# A minibinder for bacterial ornithine cyclodeaminase

Target sequence: MSSGPEFLTATTSKTPLFDGNDLQPGTHVTGVGAFTPEMQEIDVNTIKRARVIVDSREACMAEAGDIIKTNAHIEAELGDIVNGKYPGRNNNEEITFFKSVGLAAQDAAAAAAVLARAEVQRLGTMVEMD

Starting binder sequence: SLRERLRELFKDDLLEALDEFIRAHGVDFDVDDDDDWKKVANGEISSPDPRSARAVLAAFLAAALLSN

Backbone model:
């Protein structure tokens, strides 16, 4: 099984953390920070390149600055993929972005540690928290 | 199965750490139960404070389904 880079962002930044044009083909990005409309970790360049998947359309459209500020097109909810209504990864070149606003600030460090450990063990690449 | 896919991607000690995090948030969740993972995907898990646990579980599931 081929593996590509993974990035995780779990910050309260109000401005993007990186330029989406620098992402390698096949990258998966996980955004669990930026849980208010004025926060933003992910730029428009990432959104233009990526298939955007969310855990909840309603929550992300109301609260996720990464979605709101970029006017992102949400392609599917995670449930659509699991229920067979929308495909998972289509090819090894596409960029995928998963967004959730569910992470509470008091849990961010513990949650980020668990998620970062999963990404390092599998892919060896991650973006720092805070 | 989702359970089998997740076990292929992640070591047992990491899944145990995930399970400890989920229990600390009061979620009745079994990482070995495919039906519990379907509940995560459909937004159907319950707990006194489900948002953080659901977000972490959803991120793991998304990585399994979407990562190259």
């Amino acid at each position: 099984m081929s593996s590509g880079p993974e990035f995780l962002t779990a910050t309260t930044s109000k401005t993007p953390l990186f330029d989406g044009n620098d992402l390698q083909p096949g990258t998966h990005v996980t955004g669990v920070g930026a849980f208010t409309p004025e926060m933003q970790e992910i730029d428009v360049n990432t959104i233009k390149r990526a298939r955007v998947i969310v855990d909840s359309r309603e929550a992300c459209m109301a609260e996720a600055g990464d979605i709101i500020k970029t006017n992102a097109h949400i392609e599917a909810e995670l449930g659509d993929i699991v229920n067979g209504k929308y495909p998972g990864r289509n090819n090894n070149e596409e960029i995928t972005f998963f967004k959730s606003v569910g992470l509470a600030a008091q849990d961010a460090a513990a949650a980020a540690a668990v998620l970062a450990r999963a990404e390092v063990q599998r892919l060896g690449t991650m973006v720092e928290m805070d | 199965s989702l359970r089998e896919r997740l076990r292929e991607l992640f070591k047992d000690d990491l899944l145990e750490a995930l399970d400890e995090f989920i229990r600390a948030h009061g979620v009745d969740f079994d990482v070995d139960d495919d039906d519990d993972w379907k509940k995560v995907a459909n937004g159907e898990i319950s707990s006194p404070d489900p948002r953080s646990a659901r977000a972490v579980l959803a991120a793991f599931l998304a990585a399994a389904l979407l990562s190259n």

The site on ornithine cyclodeaminase combined a nonpolar surface, including target L78, V82, F98, V114 and L115, with charged residues such as target E63, D107 and R117. The binder's fourth helix lay along this surface, flanked by contacts from its second and third helices. All structures, and all effects on binding, were computed rather than measured. Each variant introduced binder substitutions into the running best, initially the starting design.

## Along the fourth helix

The first variant combined S52→F, A55→N and V56→M. S52 had hydrogen-bonded to target G102, A104 and D107, A55 had touched target G102 and L103, and V56 had met target A111. Against the running best, predicted binding was worse. No reliable pose emerged; the larger side chains may have crowded a close fit, and phenylalanine lacks serine's hydroxyl.

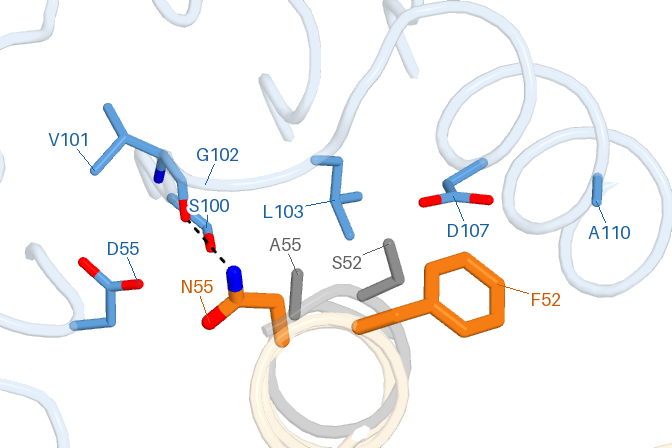
S52→F and A55→N near target G102, L103 and D107, with old side chains gray, new ones orange and target residues blue. In every panel, a dashed line is a polar contact in that particular model; the text follows the consensus of the predictions, so the two can differ.

R5→M was paired with L66→N. R5 had no steady partner, whereas L66 had nestled among target H28, I53, G88 and T96. In this model, the pair left the binder far worse at binding. Its placement became uncertain, plausibly because a polar amide replaced well-packed leucine.

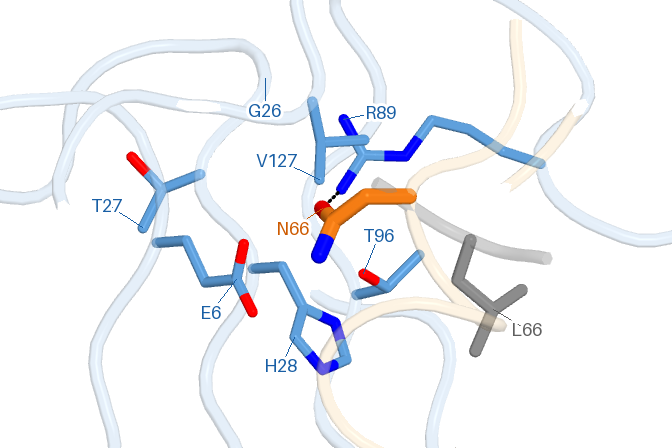
L66→N near target H28, R89 and T96.

A62→V and L65→Q altered residues resting on target L78 and F98, and on target I81, respectively. As a result, much predicted affinity was lost. The complex could not be modelled confidently; crowding by valine or the polarity of glutamine could have been responsible.

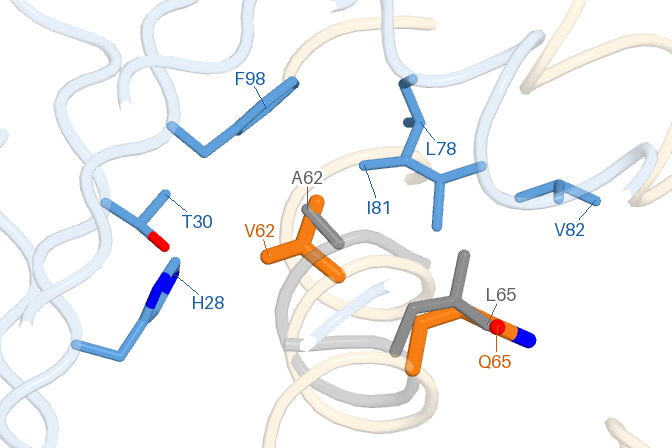
A62→V and L65→Q near target L78, I81 and F98.

F60→M replaced a ring lying against target V114, L115 and A118. The variant was predicted to bind better and became the running best. Methionine only grazed target L115, but binder L14 gained contact with target V114, and binder D49 no longer sat near the like-charged target D107. A flexible side chain perhaps let the helices settle more comfortably.

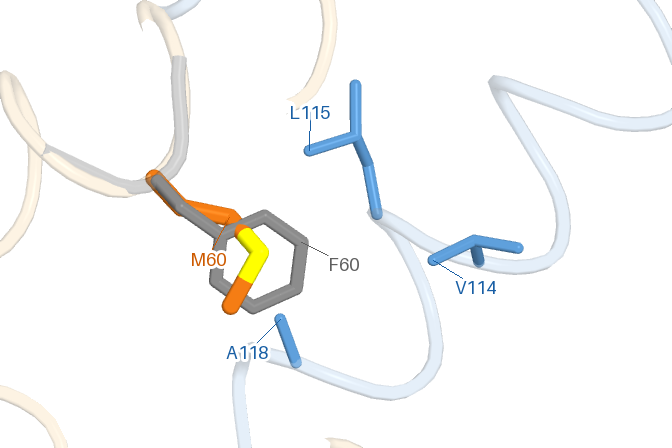
F60→M beside target V114, L115 and A118.

## The flanking helices and the binder's ends

L14→E and A17→R came next. L14 had touched target V114 and A118, while A17 had brushed target R117. In the model, the pair improved binding, and both were carried forward. E14 lay against target R117 and R17 against target A113, while binder L9 and F10 gained contacts with target R117. Long, charged side chains may have suited this edge, although neither formed a salt bridge.

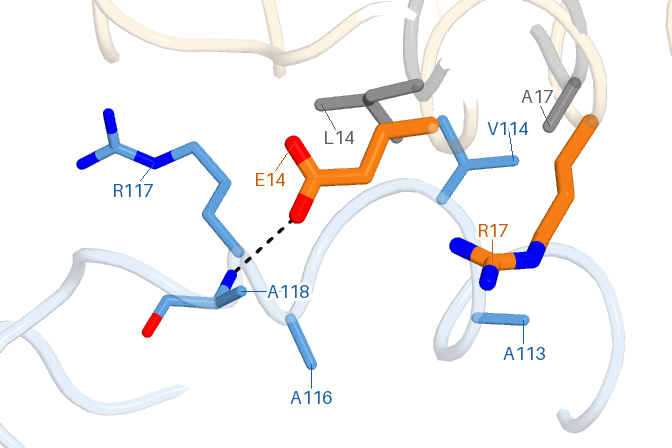
L14→E and A17→R near target A113, V114 and R117.

L9→E, H25→R and K38→R changed residues that had contacted target R117, D107 and, faintly, V82, respectively. Predicted affinity was gained, and all three were kept. E9 formed a salt bridge with target R117, and R25 another with target D107; R38 still only skimmed target V82. Charge pairing probably outweighed E9's proximity to the negative target E6, perhaps helped by new backbone hydrogen bonds from binder N68 to target S3 and G4.

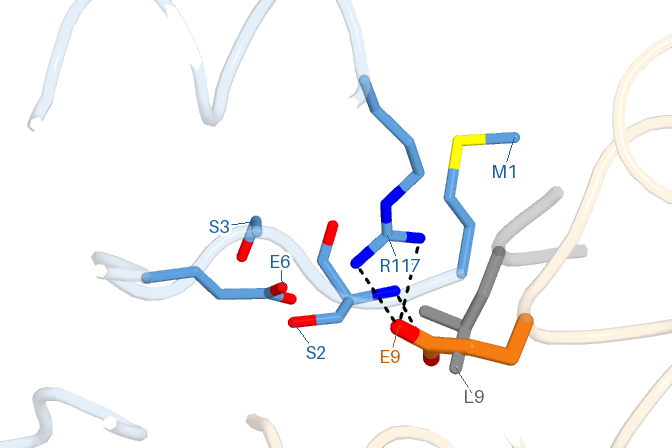
L9→E near target S2, E6 and R117.

F10→I, L18→M and L66→N altered the contacts with target R117, target V114 and the pocket around target I53, respectively. Predicted binding fell far below that of the running best, with no dependable pose. The recurrence of L66→N cast suspicion on it, without isolating its effect.

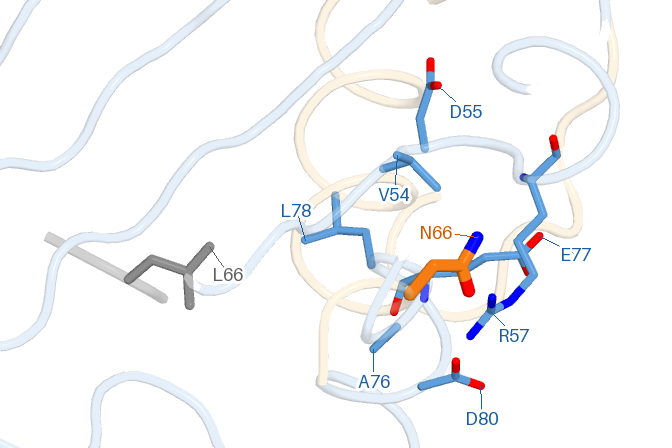
L66→N near target V54, D55 and L78, with the variant laid onto the earlier design's pose.

K11→L changed a loop residue without a steady partner, and L65→F one that touched target I81. The modelled binder bound better and became the running best. L11 reached target M1 and E119, while F65 covered target I81 and V82 and kept its backbone hydrogen bond to target R89. Binder E9, E14 and R38 gained hydrogen bonds, although A41 lost one. Broader nonpolar packing at either substituted position may have helped.

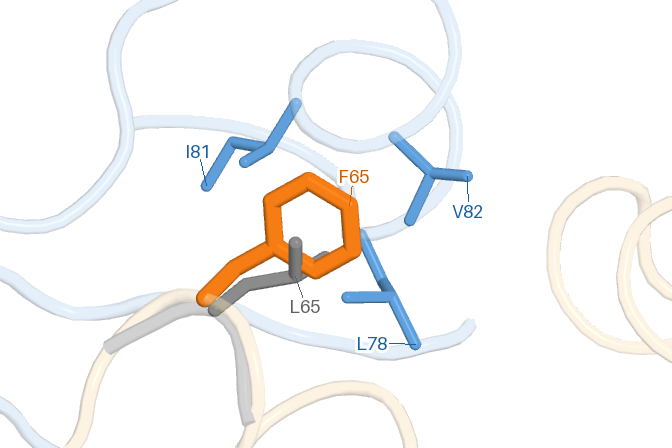
L65→F beside target L78, I81 and V82.

## Around target F98 and the interface edges

A55→S and A59→S added hydroxyls to two alanines, the first lightly touching target S100 and its neighbors, the second resting on target F98 and L115. Predicted affinity was neither clearly gained nor lost, so the running best stood. S55 hydrogen-bonded to target S100, and S59 kept alanine's contacts. The new bond may merely have repaid the cost of shedding water.

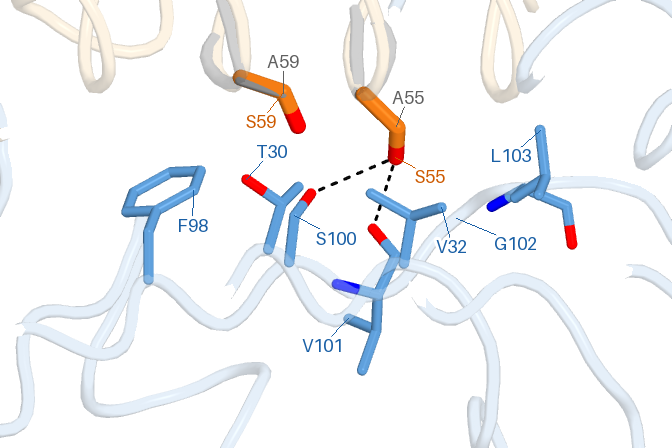
A55→S and A59→S near target F98, S100 and G102.

E14→L and M60→F restored starting residues, alongside R38→E. E14 had contacted target R117 and A118, M60 had touched target L115, and R38 had hydrogen-bonded to target V82 and N83. Computed binding was far worse than for the running best. No trustworthy pose remained to explain it, but the reversions may have undone earlier gains, and glutamate cannot donate hydrogen bonds as arginine does.

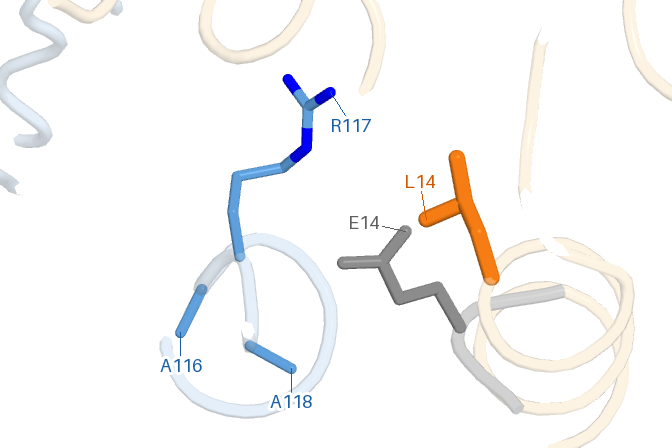
E14→L near target R117 and A118, with the variant laid onto the earlier design's pose.

R17→N, A62→S and L66→D changed a light contact near target A113, packing on target L78 and F98, and the leucine beside target I53. In this model, they left the binder far worse at binding. Its position was unresolved, and burying a charge at position 66 was a likely cost.

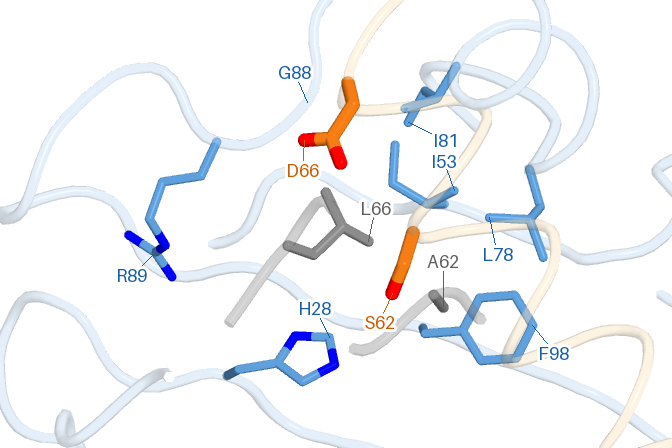
L66→D and A62→S near target H28, I53 and F98, with the variant laid onto the earlier design's pose.

D19→T and S47→P involved residues with no lasting target contact. As a result of the pair, predicted affinity was lost. Neither new residue engaged the target, and although binder V56 lost contact with target V114, the contacts offered no clear explanation.

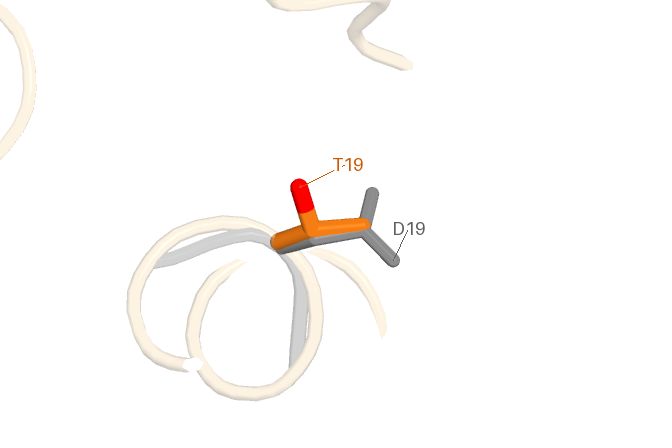
D19→T, with no target residue close enough to be drawn.

I22→L, at a position without steady target contact, accompanied A59→S over target F98 and L115. Predicted binding about matched the running best, which was retained. L22 found no partner and S59 again preserved the packing, suggesting that position 59 tolerated a small polar group.

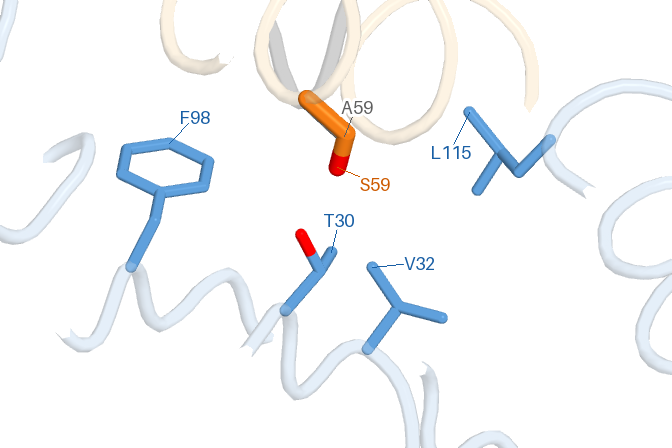
A59→S beside target F98 and L115.

A41→G removed a methyl group from beside target V82, while A58→F enlarged a residue facing target F98. The binder appeared far worse at binding in the model, and no credible pose was found. Glycine may have loosened the third helix, or the ring may have lacked room.

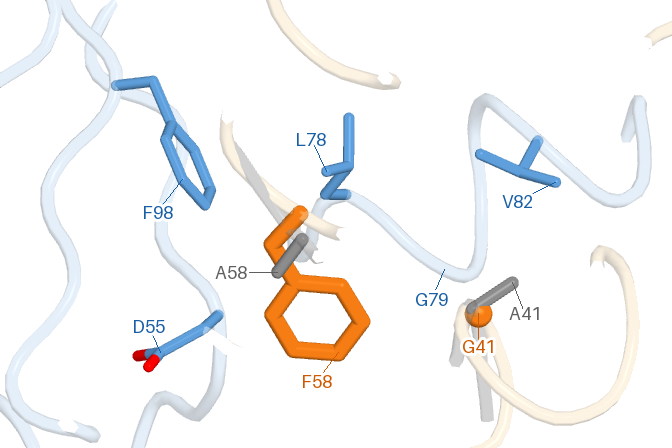
A58→F and A41→G near target L78, V82 and F98.

## The nonpolar faces of the second and fourth helices

F21→N replaced a ring spanning target A110, A111 and V114. This substitution alone caused a large loss of predicted affinity. N21 made no stable contact, and binder E9 lost its salt bridge to target R117. The ring had probably both covered a nonpolar patch and steadied nearby interactions.

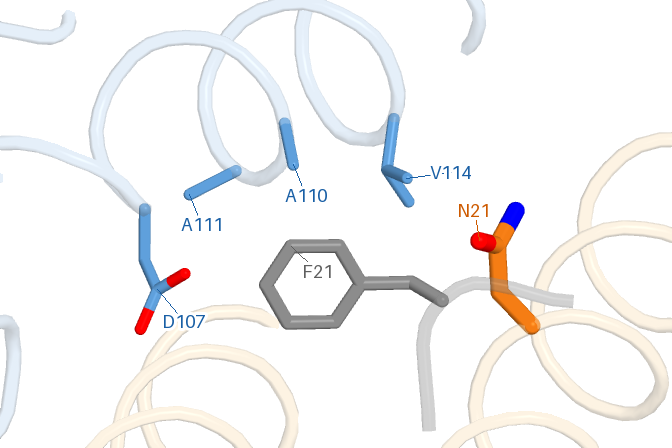
F21→N beside target A110, A111 and V114.

E14→W and A58→I enlarged residues contacting target R117 and A118, and target F98, respectively. Relative to the running best, predicted binding was far worse. W14 touched target A118 without glutamate's hydrogen bond, I58 still met target F98, and binder E9 lost its hold on target S2. Added bulk at either position may have shifted the binder.

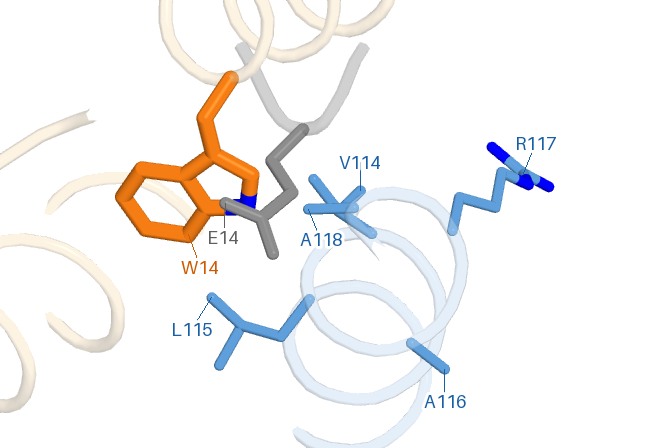
E14→W near target V114, R117 and A118.

F10→V shrank a residue lying on target R117, and L61→F enlarged one against target L78 and V82. In this model, the pair left binding far weaker. With no reliable pose, lost loop packing and crowding at position 61 both remained possible causes.

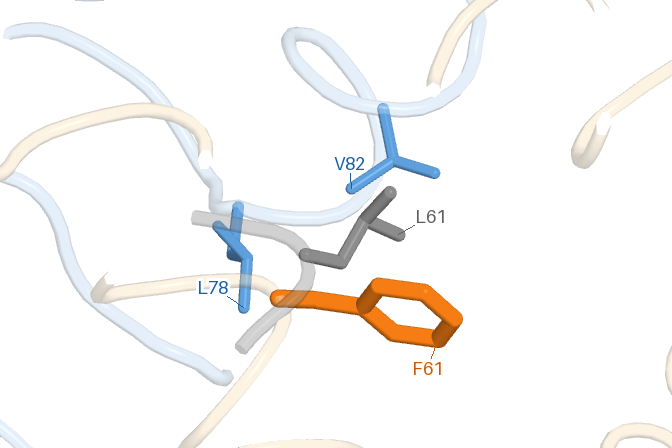
L61→F beside target L78 and V82.

## The interface as a whole

The best design was the variant that added K11→L and L65→F to F60→M, L14→E, A17→R, L9→E, H25→R and K38→R. It was predicted to bind far better than the starting design.

Final binder sequence: SLRERLREEFLDDELERLDEFIRARGVDFDVDDDDDWRKVANGEISSPDPRSARAVLAAMLAAAFLSN

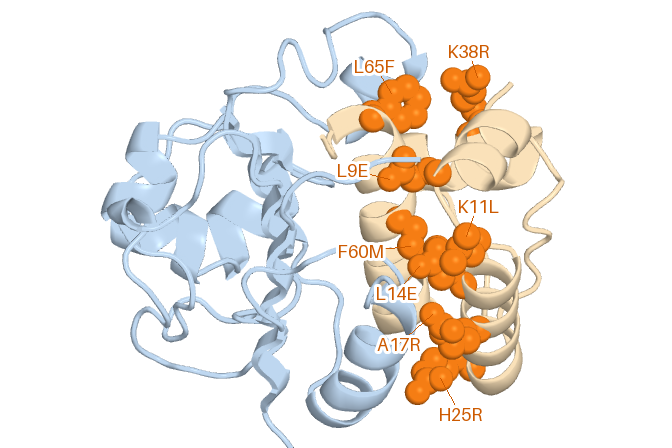
The final complex, with the target pale blue, the binder pale orange and side chains that differ from the start as orange spheres.

The predictions favored a nonpolar binder face with carefully matched sizes: F21 over target A110, A111 and V114, leucines at 61 and 66, phenylalanine at 65, and methionine rather than phenylalanine at 60. Where the fourth helix approached closely, they favored small residues, namely hydrogen-bonding S52 and alanines at 55, 58, 59 and 62, with serine tolerated at 55 and 59.

Around that face, they favored complementary polar groups: binder E9 and E14 near target R117, binder R25 opposite target D107, and binder R38 beside target N83. They disfavored variants that put polar residues at binder positions 21, 65 or 66, or added bulk at 52, 58, 61 or 62. Only positions 21 and 60 were changed alone, so the other preferences were inferred from combined substitutions.